# Tuning a nanobody against an STI1 domain-containing protein

The target is an STI1 domain-containing protein from Spiralia, possibly a single domain of it.

Target sequence: MKETTKAAVAYQKAMELDPNCQEAIDGYRKATMAESSDPESIKRRAMNDPEVQQILGDPAMQMILQQMSKEPAAVREHLKNPEIAAKIQKLMEMGIIAIH

Starting nanobody: EVQLVESGGGLVQAGDSLRLSCTASGRTDSIEYVAWFRQAPGKEREFVSVISLKYGSTDYADSVRGRFSISADSAKNTVYLQMNSLKPEDTAVYYCAVSHMSLKGLYRFAQYYGHWGQGTQVTVSS

Backbone model:
Amino acid sequence: MKETTKAAVAYQKAMELDPNCQEAIDGYRKATMAESSDPESIKRRAMNDPEVQQILGDPAMQMILQQMSKEPAAVREHLKNPEIAAKIQKLMEMGIIAIH
Amino acid sequence: EVQLVESGGGLVQAGDSLRLSCTASGRTDSIEYVAWFRQAPGKEREFVSVISLKYGSTDYADSVRGRFSISADSAKNTVYLQMNSLKPEDTAVYYCAVSHMSLKGLYRFAQYYGHWGQGTQVTVSS
């Protein structure tokens, strides 16, 4: 049985007031980790998504992600392509990457 | 640009400890992840450990969990890998890598890192 802690509720409320508050995002993430199976299981489920696997199996996308990790400015250029932007958005929605 | 310099490698005996350092210079304030990878002769580069500089969270490969510890000293722009209870299987060139993007699900995979150091040799004799 899973229960949301008081800490998780407080951080969730803080995120409602300021969605960009990194302290609240960090606190919520930490407070909810104990409710899940081990972190590897969570990552494995996201990485097993068929669309995610197709995106990450594309050599062009692998190069794009590497460029983004090397040069933050590359994000802006890649987001101009709607197909690439949609793939990046999917990876972000699944919690596989985050971009500021 | 970021430049990474590893140090602290050497020749030790099984059971010994070593501490590796990865010092970053250049655009260091936007680094999100710092990871250690290692490569033994004839093998692919494999994940060892990672630290999120933003969140402080860490992860380790199963083969080193409980023996290795990663930490960061932001004032010195340095990440450390404390390696205890070393085994001959730990013999490899150790590389640090950084990402300016949060690699939440990808940090174990070398191909997603854009900046790498030159490596430092660790040799563990039996």

The target's site includes helical residues such as K43, M47, L56, L65, M68 and S69, and a terminal loop from G95 to H100. Numbering is sequential along each chain, not by an antibody scheme. All structures and binding changes here are computed predictions, not measurements.

Each variant is made from the best design so far and compared with it. Mutations carry forward only where stated.

## CDR3 and the target's hydrophobic surface

Would the G105A variant bind the target more weakly or more strongly than the starting design?

Result: More strongly, by prediction, and G105A is kept. Glycine offers only a backbone hydrogen bond with target I96. Alanine retains it and also rests against target K43, M47 and I96, suggesting that its methyl group fills a small nonpolar gap.

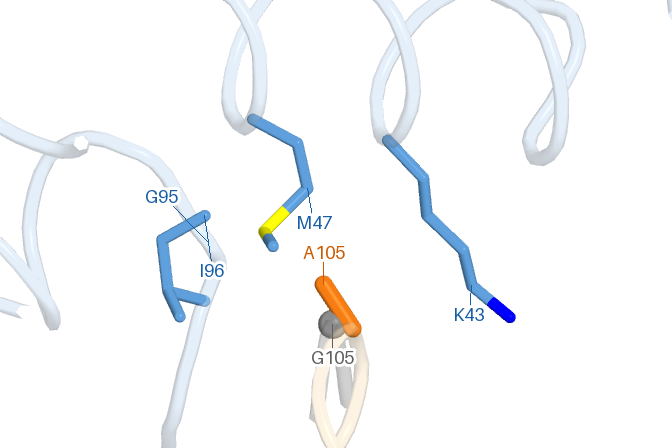
G105A, with the old residue in gray, the new in orange, and target K43, M47, G95 and I96 in blue. These views use one predicted model apiece and draw its polar contacts as dashes; the description keeps to bonds found in a majority of the models.

What consequence does M101I have for binding?

Result: Predicted binding becomes stronger, and M101I is kept. Methionine touches target L65, M68, S69, I97 and I99, whereas isoleucine concentrates on M68 and S69. Contact alone does not explain the gain; the stiffer, branched side chain may steady CDR3.

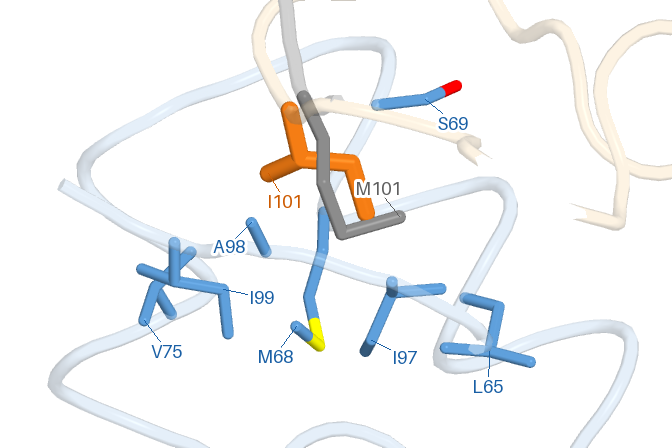
M101I among target L65, M68, S69, I97 and I99.

## The rim of the interface

Do K54R and Y113W together leave affinity unchanged?

Result: No, predicted affinity increases, and both are kept. In CDR2, arginine lies against target H100, which lysine only grazes. In CDR3, tryptophan skims target Q66 and S69 just as tyrosine does. Neither mutation can be credited alone.

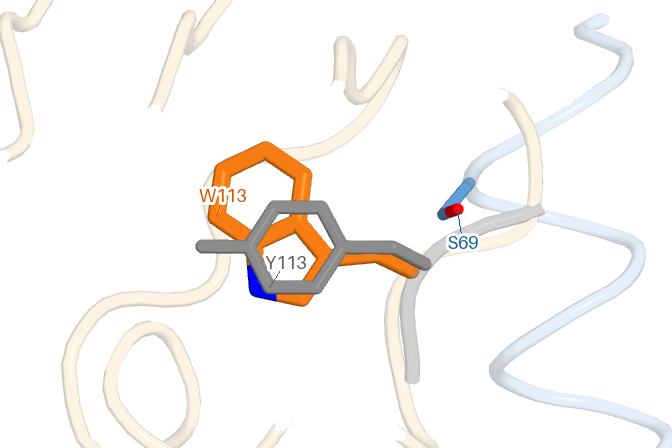
Y113W beside target S69.

How would Y55L change the interaction with the target?

Result: It is predicted to change little. The CDR2 tyrosine only brushes target H100, and leucine makes no lasting contact, so there seems little to lose.

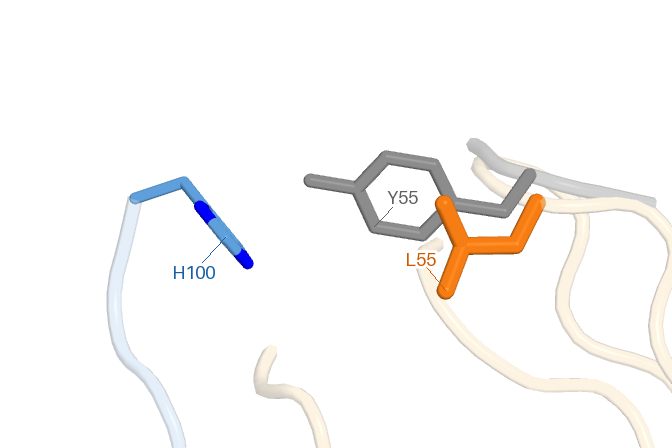
Y55L near target H100.

In which direction, if any, does S30T move binding?

Result: Predicted binding stays about level. Serine and threonine both sit just within reach of target P72, and the extra methyl group finds no new partner at this CDR1 position.

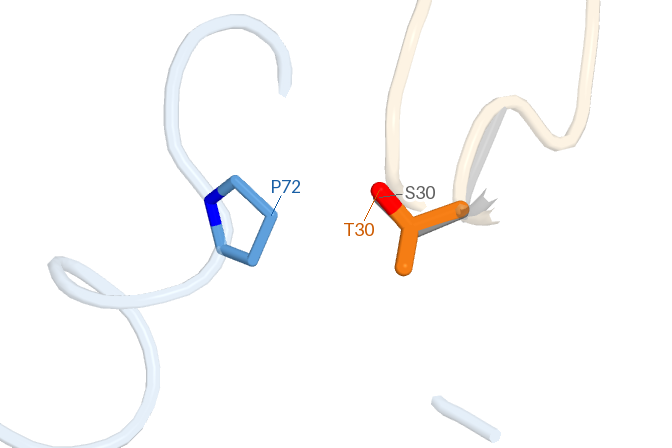
S30T near target P72.

## Along CDR3

Should I101M with A105G be considered a gain-of-binding variant?

Result: No, predicted binding falls sharply. These mutations undo two earlier gains. Methionine again reaches target L65 and I97, while glycine gives up the packing against target K43, M47 and I96. A longer reach at binder position 101 evidently does not compensate.

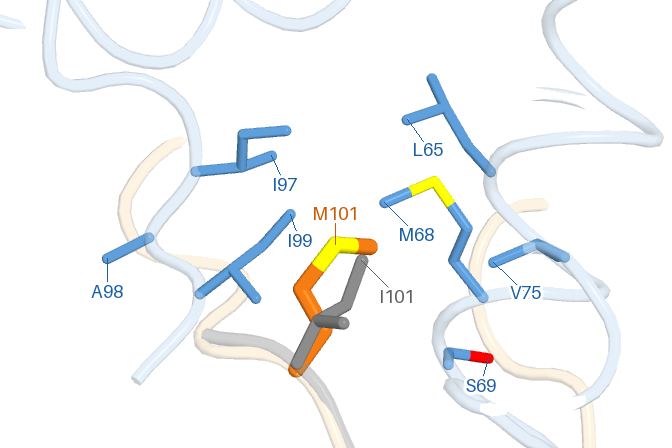
I101M among target L65, M68, S69, I97 and I99.

Would the W113H variant bind more weakly or more strongly than the best design so far?

Result: Much more weakly, by prediction. Both rings only skim target Q66 and S69, so direct contacts do not explain the drop. Binder E32, S102 and K104 lose contacts elsewhere, hinting that a large aromatic ring supports the loop's shape.

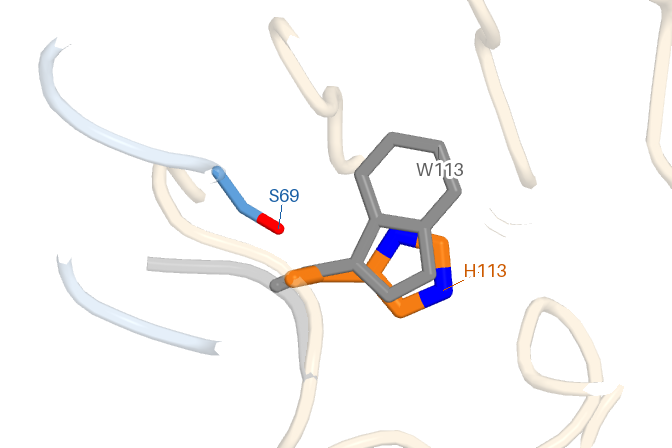
W113H beside target S69.

What consequence do I101S and L106F together have for binding?

Result: Predicted binding becomes far weaker. Beforehand, binder I101 meets target M68, S69 and I99, and binder L106 nestles among target M47, L56, I96 and I97. The variant cannot be placed reliably on the target, so its contacts are unknown. Serine may remove hydrophobic packing, phenylalanine may crowd the pocket, or both.

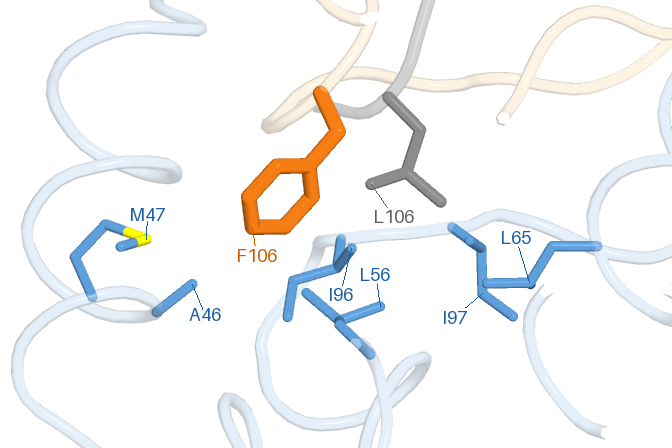
L106F among target M47, L56, I96 and I97.

Does S99G leave affinity intact?

Result: No, predicted affinity drops. Serine sits against target S69, which glycine hardly reaches, and binder H100 and G114 lose hydrogen bonds to target K70 and S69, respectively. Glycine's flexibility may loosen the base of CDR3.

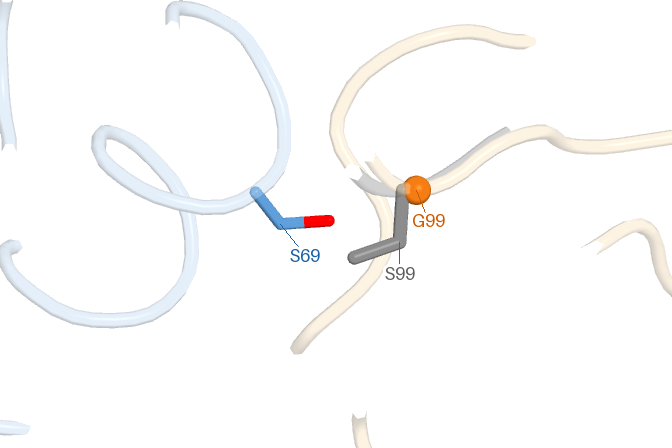
S99G beside target S69.

How would Q111N change the interaction with the target?

Result: No real change is expected. The hydrogen bond to target Q66 comes from the binder's backbone, so the shorter asparagine can make it too.

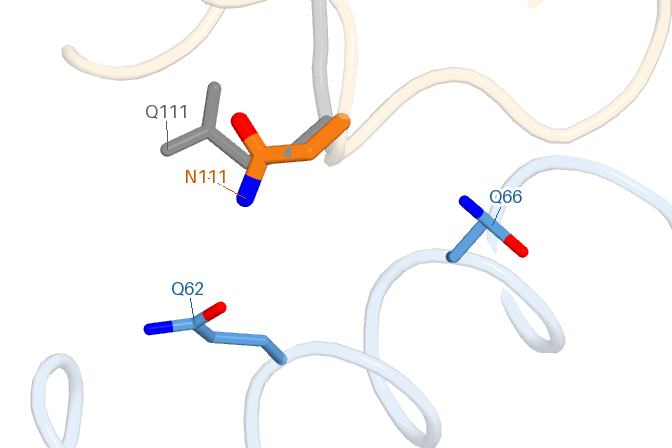
Q111N near target Q62 and Q66.

In which direction, if any, does S102A move binding?

Result: Predicted binding holds steady. Alanine loses serine's hydrogen bond to target H100 but keeps the backbone bond and packing with target A98. Binder E32 and R54 gain hydrogen bonds to target H100, perhaps compensating.

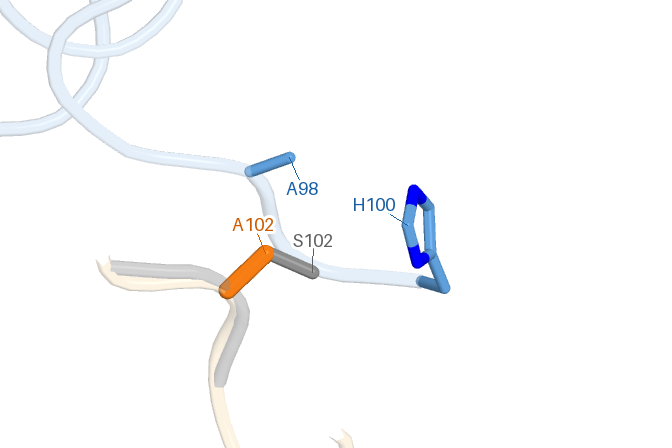
S102A beside target A98 and H100.

Should Y112A be considered a gain-of-binding variant?

Result: No, it is predicted to lose binding. Tyrosine covers target L56, Q62 and L65, while alanine retains only the backbone hydrogen bond to target S69. The ring probably contributes by burying this largely nonpolar patch.

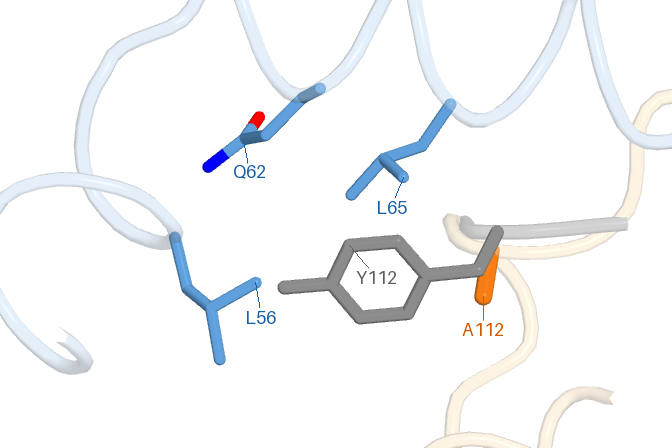
Y112A facing target L56, Q62 and L65.

Would A105G alone bind more weakly or more strongly than the best design so far?

Result: More weakly, by prediction. The backbone bond with target I96 survives, but packing against target K43, M47 and I96 disappears. Alanine's methyl group appears to remain useful alongside the later mutations.

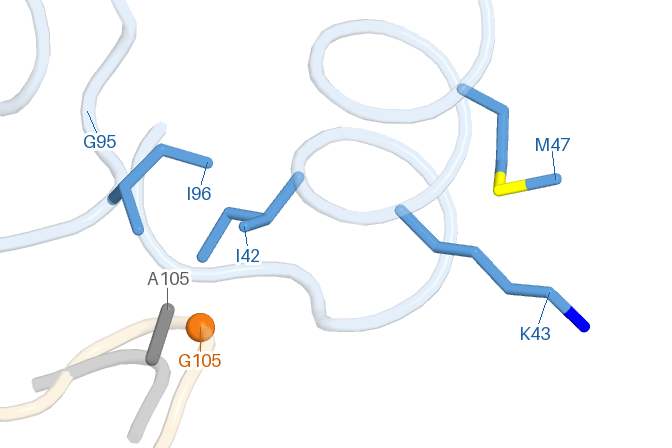
A105G among target K43, M47, G95 and I96.

What consequence does S99Q have for binding?

Result: Predicted binding becomes much weaker. Glutamine still touches target S69, but binder H100 loses its hydrogen bond to target K70, and binder S102 its bond to target H100. Since glycine also does worse, this position seems to suit a small side chain, with a longer one perhaps displacing the loop.

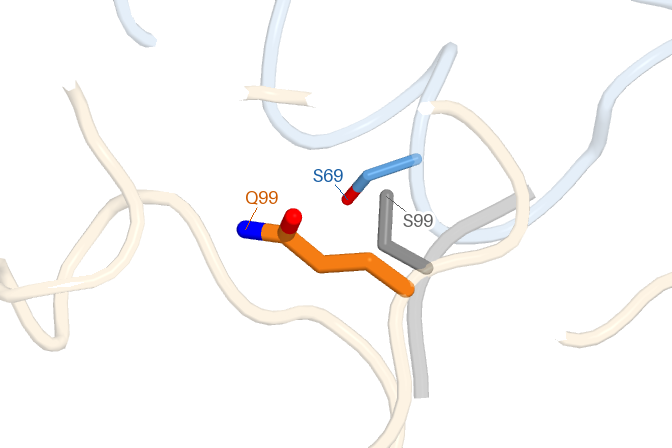
S99Q beside target S69.

Does S102R leave affinity intact?

Result: Yes, predicted affinity is intact. Arginine trades serine's hydrogen bond to target H100 for packing against it, and preserves the contacts with target A98. As with alanine, backbone pairing seems to matter more than the side chain.

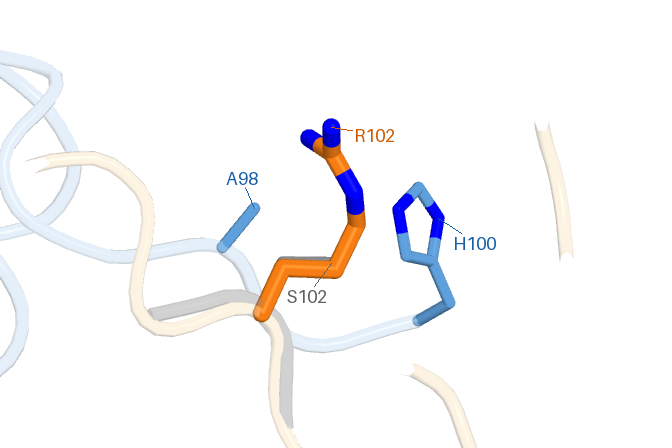
S102R beside target A98 and H100.

## CDR2 opposite target E40

How would D59N change the interaction with the target?

Result: It is expected to make little difference. Neutral asparagine removes a negative charge close to target E40, while binder Y107 loses its hydrogen bond to target K43. The repulsion may be mild, or the effects may cancel.

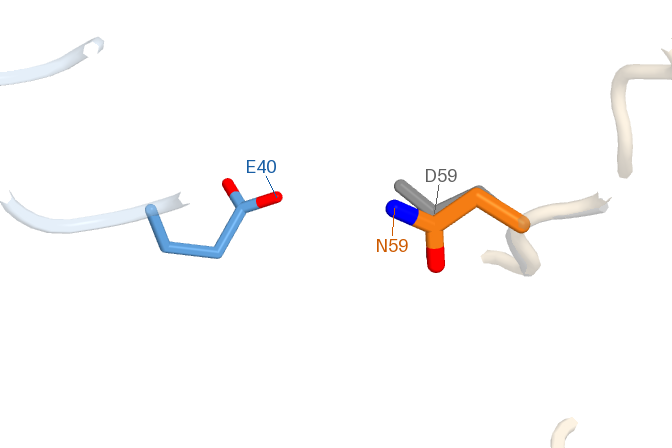
D59N near target E40.

## CDR3 across the helices and terminal loop

In which direction, if any, do the binder mutations H100Y and K104E move binding?

Result: Predicted binding stays roughly equal. Tyrosine keeps histidine's backbone bond with target S69 and its packing against S69, K70 and P72, while binder H115 takes over the hydrogen bond to target K70. Glutamate loses lysine's contacts with target K43, G95 and A98 but still pairs with the backbone of target I96 and lies against I96 and I97. The preserved backbone bonds may explain the tolerance.

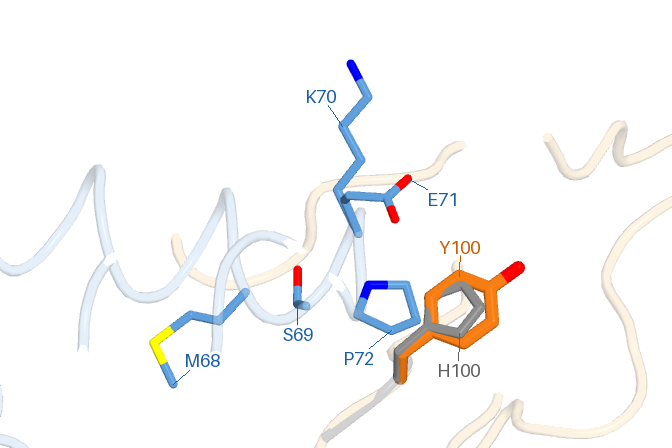
Binder H100Y beside target S69, K70 and P72.

Should I101V with Y112H be considered a gain-of-binding variant?

Result: No, predicted binding declines. Valine keeps isoleucine's contact with target M68 but not with S69 or I99. Histidine only grazes the helical surface that tyrosine covers, and loses the backbone bond to target S69. Both smaller residues thin the packing, so either could be responsible.

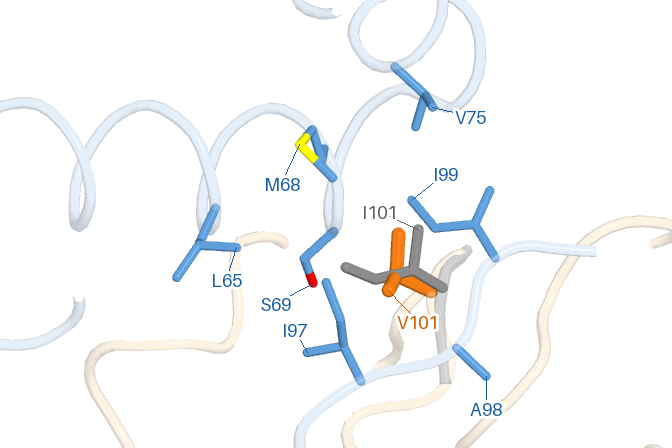
I101V among target M68, S69 and I99.

## The whole interface

The best design overall carries K54R, M101I, G105A and Y113W. It is predicted to bind far better than the start, with a confidently modelled interface.

Final nanobody: EVQLVESGGGLVQAGDSLRLSCTASGRTDSIEYVAWFRQAPGKEREFVSVISLRYGSTDYADSVRGRFSISADSAKNTVYLQMNSLKPEDTAVYYCAVSHISLKALYRFAQYWGHWGQGTQVTVSS

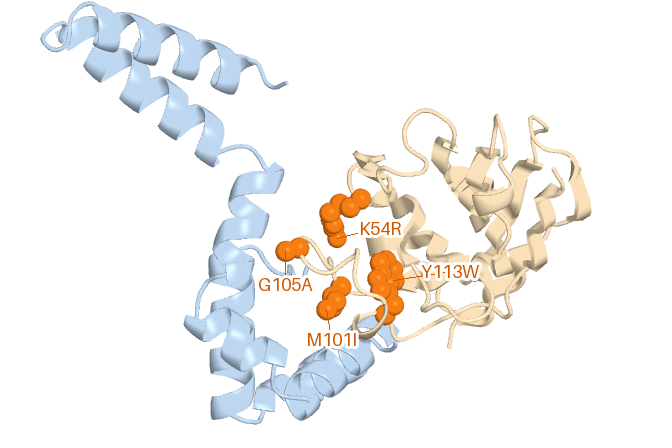
The final complex, with the target pale blue, the binder pale orange and the side chains changed from the start as orange spheres.

The predictions favor a binder whose CDR3 combines backbone pairing with closely fitted hydrophobic side chains. Binder positions 100, 102, 104 and 105 bond to the backbone of target S69, A98 and I96. Around them, the preferred binder residues are alanine over glycine at 105, isoleucine over methionine at 101, a broad tyrosine ring at 112 and a small serine at 99. A large aromatic suits 113 despite little direct contact. Binder L106 occupies a hydrophobic pocket and R54 rests against target H100, though neither is tested alone.

The predictions disfavor glycine or glutamine at binder position 99, alanine at 112, histidine at 113, and the pairs I101S with L106F and I101V with Y112H. They tolerate the mutations tried at 30, 55, 59, 102 and 111, and at 100 and 104 together, where contact is marginal or backbone bonds persist.